Nanobody designs against an ACT domain-containing protein from Devosia

The starting design is a 119-residue nanobody modelled against an ACT domain-containing protein from an unclassified Devosia, possibly just one domain of it. All structures and binding effects here are computed estimates that would need experiments to confirm.

Target sequence: MPADVVVSNNLSEKFTVIEVSGLDRTGLLHSLTREISDLNLTIGSAHIGTYGEKAVDVFYVTDLTGQKIASKPRQRKIHAALLDVFNPKPVEERAKAVNS

Starting nanobody: QVQLVESGGGLVQAGGSLRLSCTASGRTSSNLGMAWFRQAPGKEREFLATVLSFGGFTYYMDSVKGRFTISRDKGKNTVYLQMDSLKPEDTAVYYCTADGQSADGEDYWGQGTQVTVSS

Predicted structure:
Amino acid sequence: MPADVVVSNNLSEKFTVIEVSGLDRTGLLHSLTREISDLNLTIGSAHIGTYGEKAVDVFYVTDLTGQKIASKPRQRKIHAALLDVFNPKPVEERAKAVNS
Amino acid sequence: QVQLVESGGGLVQAGGSLRLSCTASGRTSSNLGMAWFRQAPGKEREFLATVLSFGGFTYYMDSVKGRFTISRDKGKNTVYLQMDSLKPEDTAVYYCTADGQSADGEDYWGQGTQVTVSS
Repeated sequence: MPADVVVSNNLSEKFTVIEVSGLDRTGLLHSLTREISDLNLTIGSAHIGTYGEKAVDVFYVTDLTGQKIASKPRQRKIHAALLDVFNPKPVEERAKAVNS
Repeated sequence: QVQLVESGGGLVQAGGSLRLSCTASGRTSSNLGMAWFRQAPGKEREFLATVLSFGGFTYYMDSVKGRFTISRDKGKNTVYLQMDSLKPEDTAVYYCTADGQSADGEDYWGQGTQVTVSS
């Protein structure tokens, strides 16, 4: 099941809407919310769903000043970072991170 | 590119109903997040309702919740807004919009369809 992320500014009055879907796993929601926090986003609200093996989550976010994320480069960074939450890191990369 | 065409507007008496349609054409994406906005003369554009890409989650502003229903045609790039119990204050141009699902893409907007609710 491929992971997917959509970042939209025209589907809410006050929030940037982030939809994610992919294969559910233990700790997925924690990883997603930690990544959102690391991206300097504030979660205003969220809808968390699981349909069989599929997670379907929606996050309504702003930047730290309470504004929508208008920067396209920043939207692309958000998109890529959240997709990476669904991709397990290579064994070589995990071993390197543990040793550092 | 995606083009959006609204239809279904018109004149209706208060308490009546209308069903608006918005059809996306161009790209073959069949699961766009889509929303309806409206704009009355001299007022700012107002968000009304949305249906999201994944899971079909819907959200409504309180002013229309319970009266308006957003839905998507199965397997199609067409979204509907069923408007019931219409009031004169619902008079506006109604616009649909869609997310292009591209980091460099633009938000897409339709040309609008007029809804006039007489008292």

Residues are numbered sequentially along each chain, without an antibody numbering scheme. The binder gathers A35 (CDR1), F47 (framework) and L52 (CDR2) around L11, in a target loop. Its S53 and F54 make backbone hydrogen bonds to E19 on a target strand, while F54 and F57 lie against neighboring residues. CDR3 hydrogen-bonds to the target's S8 and N10 and reaches a helix at K72 and R76. This design is the first lead, and each new design is made from the current lead and compared with it.

1. A98Q enlarges a CDR3 alanine whose backbone hydrogen-bonds to the target's N10. In simulations of the complex, the variant is predicted to bind much less favorably than the current lead. Q98 has no steady contact, and the binder also loses its T97 hydrogen bond, A35 packing and D104 salt bridge. The longer side chain probably shifts the loop.

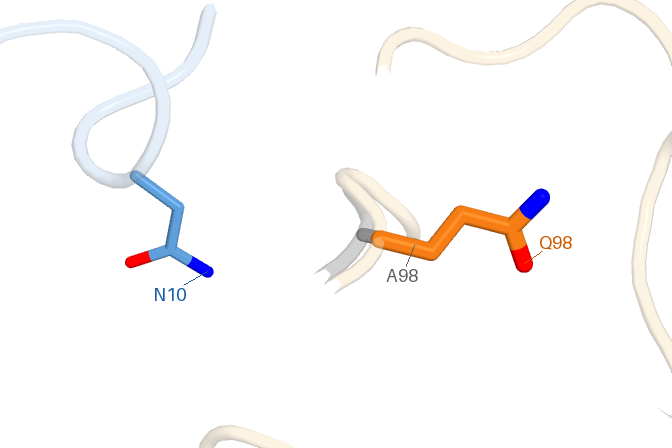
A98Q beside the target's N10, with the old side chain gray, the new one orange and target residues blue. In every panel, a dashed line is a polar contact in that particular model; a bond that most other predictions lack is treated as absent in the text.

2. T50F changes a CDR2 residue that grazes the target's L11, and D99G removes a CDR3 side chain that hydrogen-bonds to the target's S8. Following these mutations, the binder is predicted to bind far more weakly. It has no reliable pose. Crowding by the ring or a loosened CDR3 could be responsible.

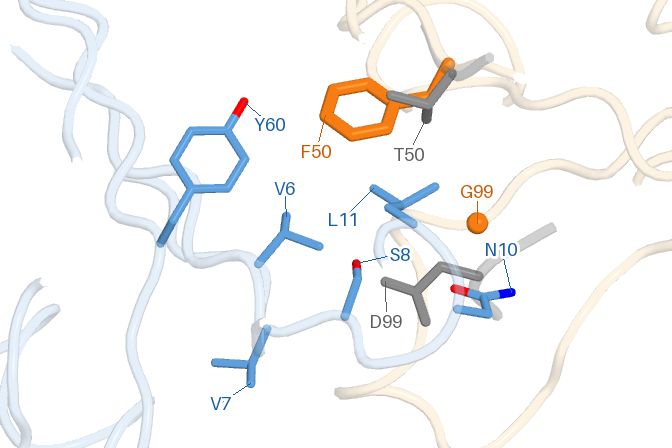
T50F and D99G near the target's S8, N10 and L11.

3. L52G removes the CDR2 leucine lying against the target's L11, V17, E19 and V58, while D104L replaces the CDR3 aspartate paired with the target's R76. With both mutations, the complex is expected to form much less readily. The model cannot place the binder with confidence. Hydrophobic packing and a salt bridge are removed together, so their costs cannot be separated.

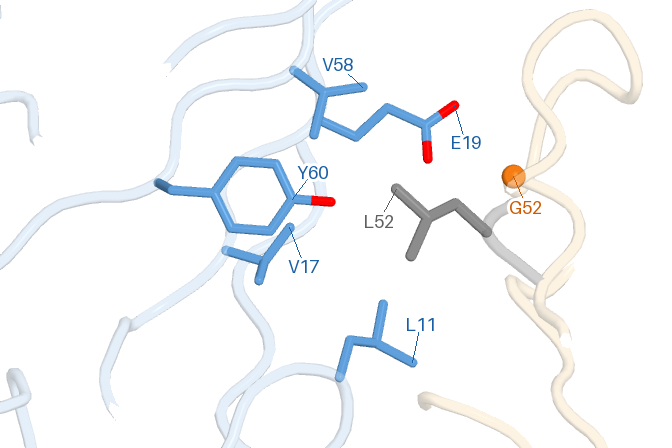
L52G among the target's L11, V17, E19 and V58.

4. D107S takes the charge off a CDR3 residue resting on the target's N10. In simulations, this variant is predicted to bind more favorably, and it becomes the current lead. S107 still touches N10. The binder's D99 loses its hydrogen bond to S8, but A103 gains a backbone hydrogen bond with the target's R76 and packs against H79. The benefit may come from CDR3 settling differently on the helix.

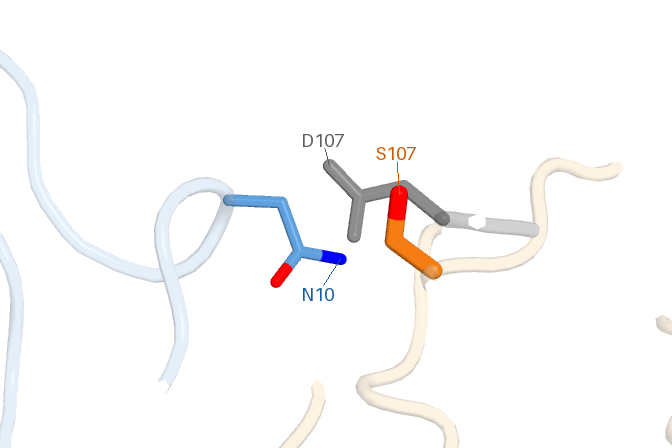
D107S next to the target's N10.

5. S53G trims a CDR2 residue whose backbone bonds to the target's E19, and A103I enlarges the alanine against the target's R76 and H79. After these mutations, predicted binding is weaker. G53 keeps its bond, but I103 finds no steady partner. The binder's T97 and A98 lose contacts with N10 as D99 makes new ones along the target's S8 to N10. Isoleucine may fit poorly against the helix, though it is not tested alone.

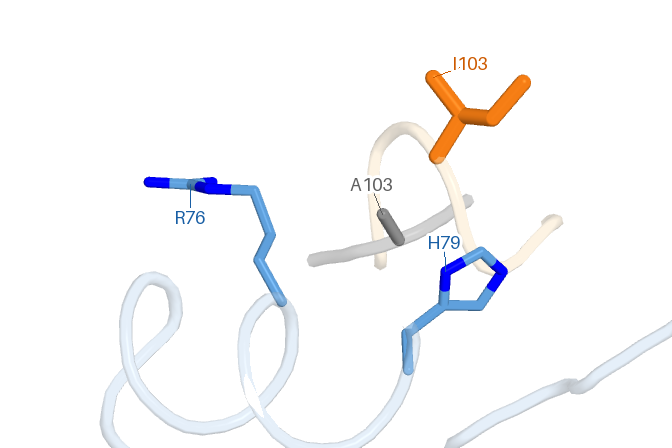
A103I by the target's R76 and H79.

6. G105R and E106L alter adjacent CDR3 residues: the glycine's backbone now bonds to the target's Q75, and the glutamate brushes K72. If the binder takes both, its complex is predicted to form far less readily. No dependable pose emerges. The loop may need glycine's flexibility, or the added positive charge may be unwelcome near the target's K72.

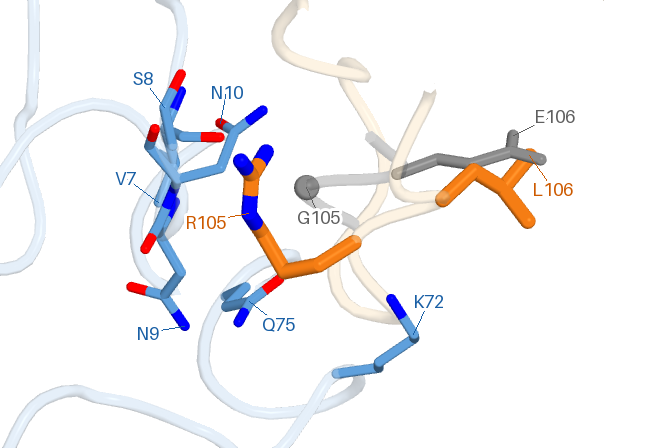
G105R and E106L laid onto the earlier design's pose, near the target's N10, K72 and Q75.

7. T50S removes a methyl group from a threonine that packs against the target's L11 in the current lead. The modelled variant is expected to bind less favorably. S50 still touches L11 and adds a hydrogen bond to its backbone, and the binder's D99 and S102 gain bonds too. However, A35 leaves L11, and T97 and A98 lose contacts with the target's N10. The new bonds apparently do not make up for the original fit.

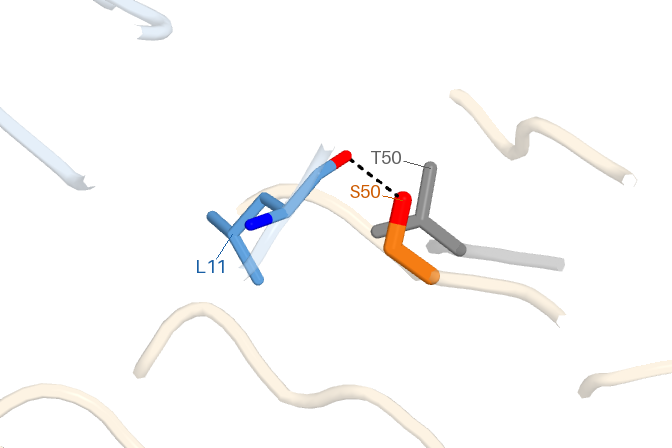
T50S against the target's L11.

8. G33P stiffens CDR1 at a glycine just touching the target's L11. D104E lengthens the aspartate that contacts the target's K72 and salt-bridges to R76. Following this pair, computed binding is much weaker. The binder's placement becomes uncertain. Since glutamate keeps the charge, backbone strain from proline or the acid's extra reach is a likelier cause.

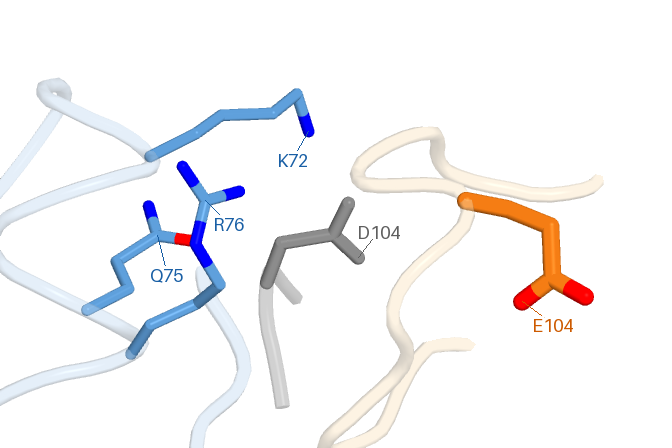
D104E laid onto the earlier design's pose, by the target's K72, Q75 and R76.

9. L52S puts a small polar residue in place of the leucine touching the target's L11, V17, E19 and V58. With this mutation, the complex is expected to form much less readily. The model settles on no convincing pose. This single change suggests that the leucine is needed to fill a largely hydrophobic patch, consistent with design 3.

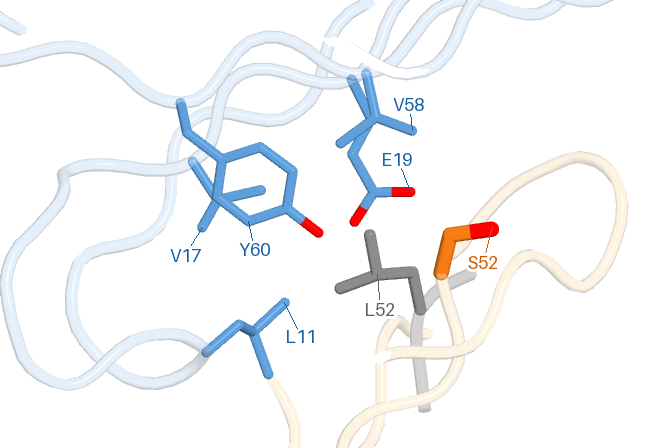
L52S facing the target's L11, V17, E19 and V58.

10. D104W swaps the aspartate at the target's K72 and R76 for the largest aromatic residue. In simulations, the variant is predicted to bind far less favorably. W104 touches only R76, with no salt bridge. New hydrogen bonds form elsewhere, but the binder's A98 and A103 lose their backbone bonds to the target. The bulky indole seems to unseat CDR3.

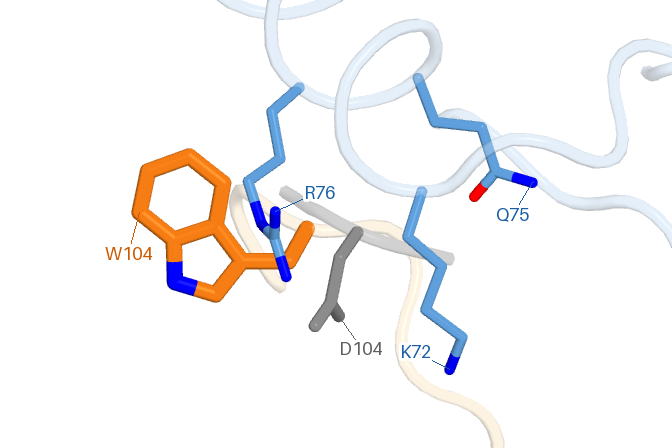
D104W near the target's K72, Q75 and R76.

11. D99N neutralizes an aspartate that touches the target's L11 and sits close to the like-charged E19. D104Y replaces the salt bridge partner of the target's R76. Following these mutations, the binder is predicted to bind more strongly, and both are carried forward. N99 hydrogen-bonds to the target's S8, and Y104 lies along Q75, R76 and H79. The binder's A103 moves its backbone bond from R76 to V7, while F47 and S53 gain bonds to the target's E13 and E19. Less repulsion and broader helix packing may both contribute.

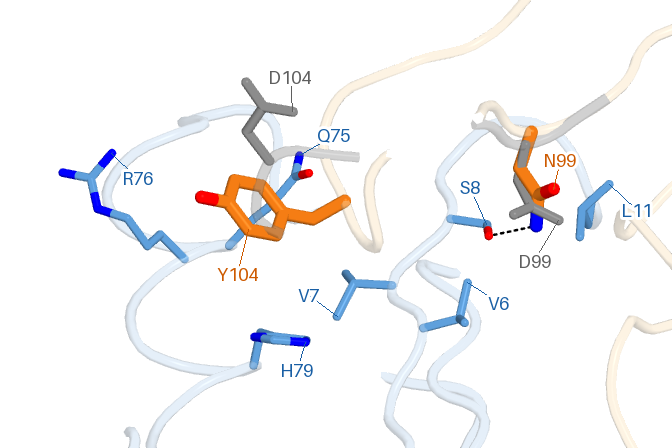
D99N and D104Y with the target's S8, L11, Q75, R76 and H79.

12. G33M adds a long side chain at the edge of the target's L11, and F57H changes a CDR2 ring resting on the target's H47, Y51, V56 and V58. If the binder takes both, its complex is predicted to form much less readily. No trustworthy pose results. Methionine may not fit, or histidine may be too polar for the valines.

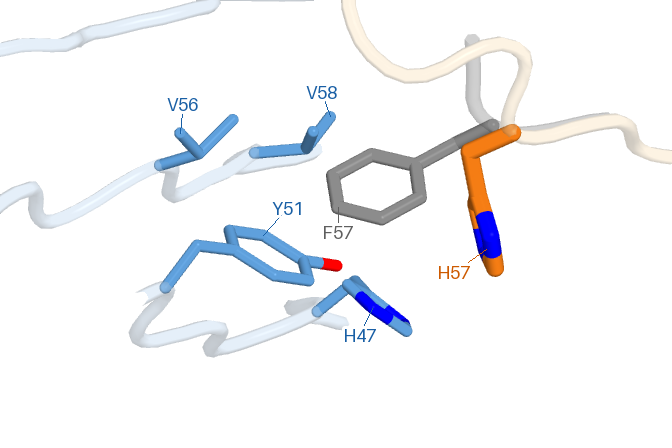
F57H laid onto the earlier design's pose, by the target's H47, Y51, V56 and V58.

13. N99T replaces the asparagine that hydrogen-bonds to the target's S8. In simulations, this variant is predicted to bind less favorably than the current lead. T99 packs against the target's L11 and no longer bonds to S8. Threonine is also neutral, so asparagine probably offers a useful reach and geometry beyond its lack of charge.

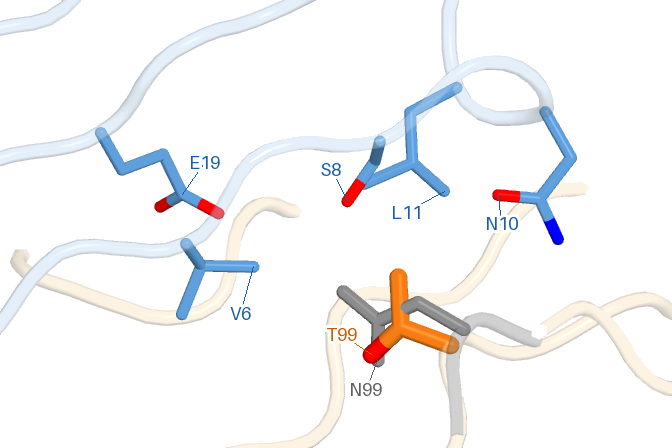
N99T near the target's S8, L11 and E19.

14. S107E lengthens and charges the residue on the target's N10, and Y108I replaces a tyrosine that only skims N10. After these mutations, predicted binding is stronger, making this the current lead. Both new residues meet N10 much as the old ones did, so the contacts do not explain the gain, and neither mutation can take sole credit.

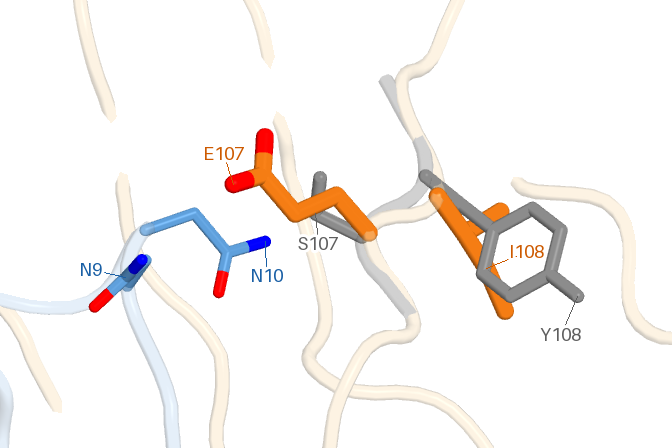
S107E and Y108I beside the target's N9 and N10.

15. Y104F removes the hydroxyl from the tyrosine lying on the target's Q75, R76 and H79. With this mutation, the complex is expected to form far less readily. F104 keeps R76 and H79 but loses Q75, while the binder's G105 gains a backbone bond to V7. The hydroxyl may suit this polar helix face, although no specific hydrogen bond accounts for so large an effect.

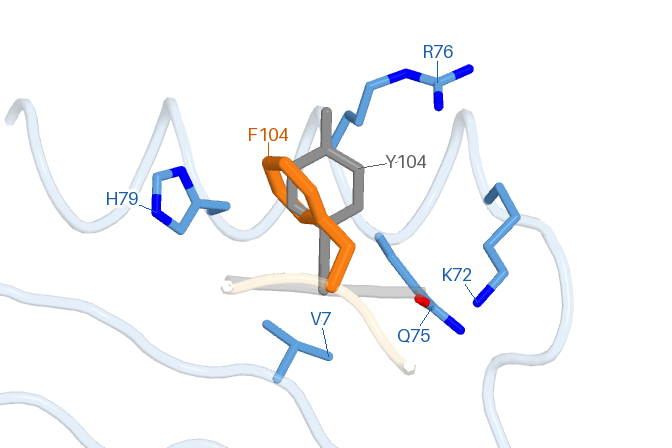
Y104F against the target's Q75, R76 and H79.

16. Y104F, at the same helix contact, is combined with E107Q, which neutralizes the glutamate on the target's N10. The modelled variant is expected to bind much less favorably. Its pose is too uncertain to interpret. Y104F is already costly alone, so this says little about E107Q.

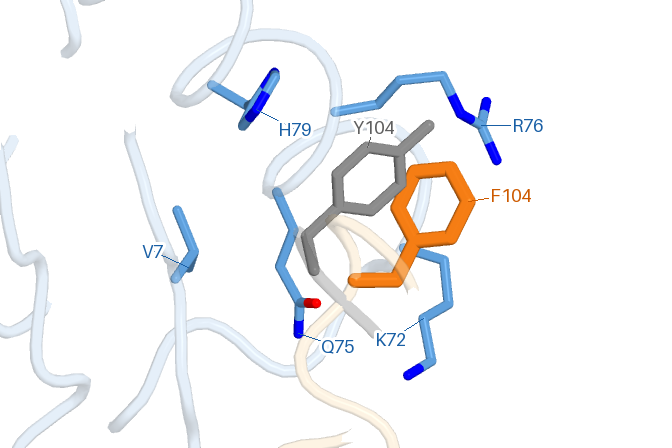
Y104F in design 16, with the target's K72, Q75, R76 and H79.

17. G55I adds a hydrophobic side chain where CDR2 grazes the target's Y51 and V56, and Y104F again alters the ring on the helix. Following both mutations, computed binding is weaker. I55 packs against the target's H47, Y51, V56 and V58, the binder's F54 also reaches V56, and F104 keeps all of the tyrosine's helix partners. The loss is smaller than with Y104F alone, suggesting that I55 partly compensates.

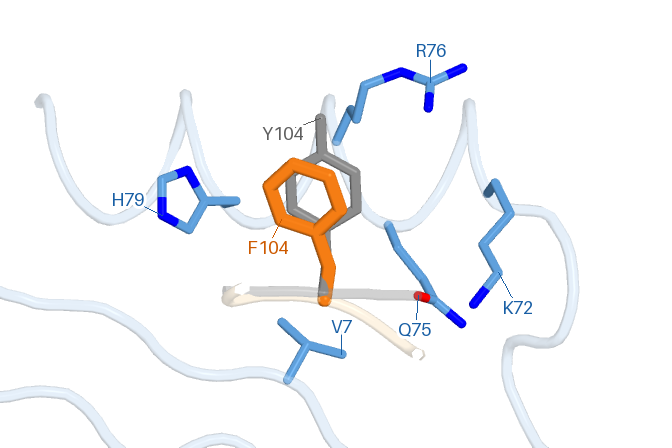
Y104F in design 17, with the target's V7, Q75, R76 and H79.

18. E107Q alone turns the acid on the target's N10 into an amide of similar size. If the binder takes this mutation, its complex is predicted to form much less readily. Q107 still packs on N10, so the contacts offer no explanation. Charge may matter in this lead, but it cannot be the whole story, since serine improved on aspartate here in design 4.

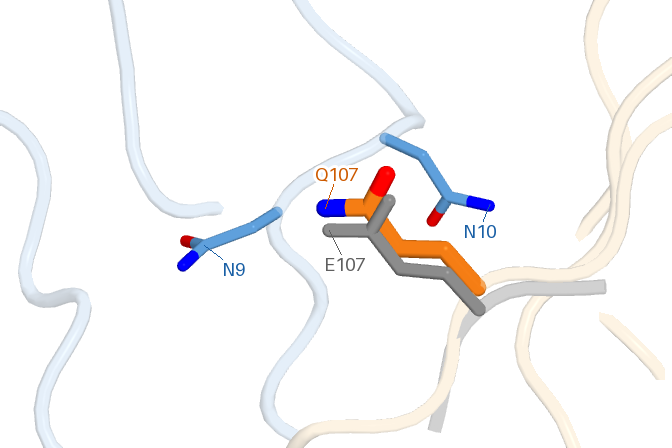
E107Q beside the target's N9 and N10.

19. F54H changes the CDR2 ring that covers the target's D4, V6, E19, V20 and S21. In simulations, the variant is predicted to bind less favorably. H54 keeps the backbone bond to E19 and gains a hydrogen bond to D4, but loses both valines. Hydrophobic coverage appears to be worth more here than the added polar contact.

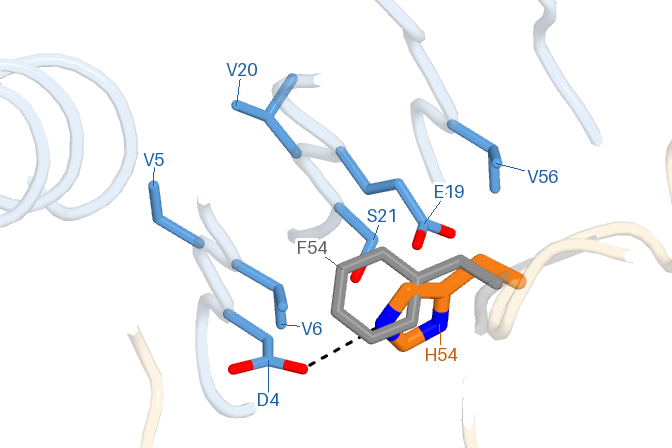
F54H over the target's D4, V6, E19, V20 and S21.

The best design overall is design 14, which carries D99N, D104Y, D107E (by way of serine) and Y108I. Its modelled interface is confident, and it is predicted to bind far better than the starting design.

Final nanobody: QVQLVESGGGLVQAGGSLRLSCTASGRTSSNLGMAWFRQAPGKEREFLATVLSFGGFTYYMDSVKGRFTISRDKGKNTVYLQMDSLKPEDTAVYYCTANGQSAYGEEIWGQGTQVTVSS

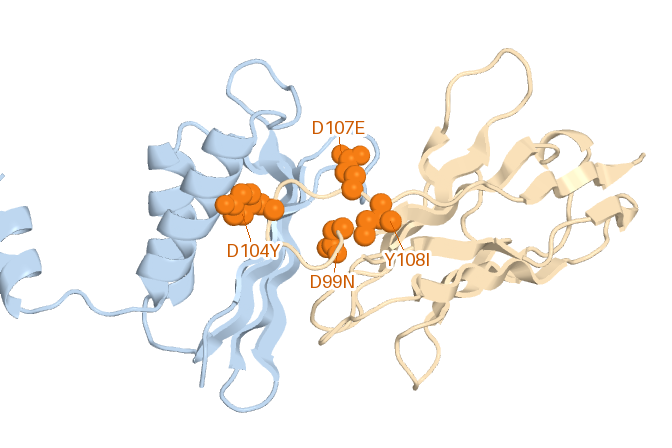
The whole final complex, with the target pale blue, the binder pale orange and side chains that differ from the start as orange spheres.

Against this target, the predictions favor hydrophobic cover for the L11 loop and nearby strands. The binder supplies it with L52 and F54, supported by A35, F47, T50 and F57, while the backbone of S53 and F54 holds the target's E19. Isoleucine at binder position 55 may extend this cover, but it has not been tried alone.

In CDR3, they favor T97 and a small A98 at the target's N10, a neutral amide at 99 to reach S8, and tyrosine at 104 along the target's Q75, R76 and H79. Glutamate at 107, in the company of I108, is preferred to glutamine for reasons the contacts leave open.

The predictions argue against small or more polar replacements at binder positions 52 and 54, serine at 50, glutamine at 98, threonine at 99, and phenylalanine or tryptophan at 104. Larger residues at G33, A103 and G105 also fare poorly, though only paired mutations test them. Extra hydrogen bonds are not favored when they cost packing on the target's L11 and valines or loosen the hold on its N10.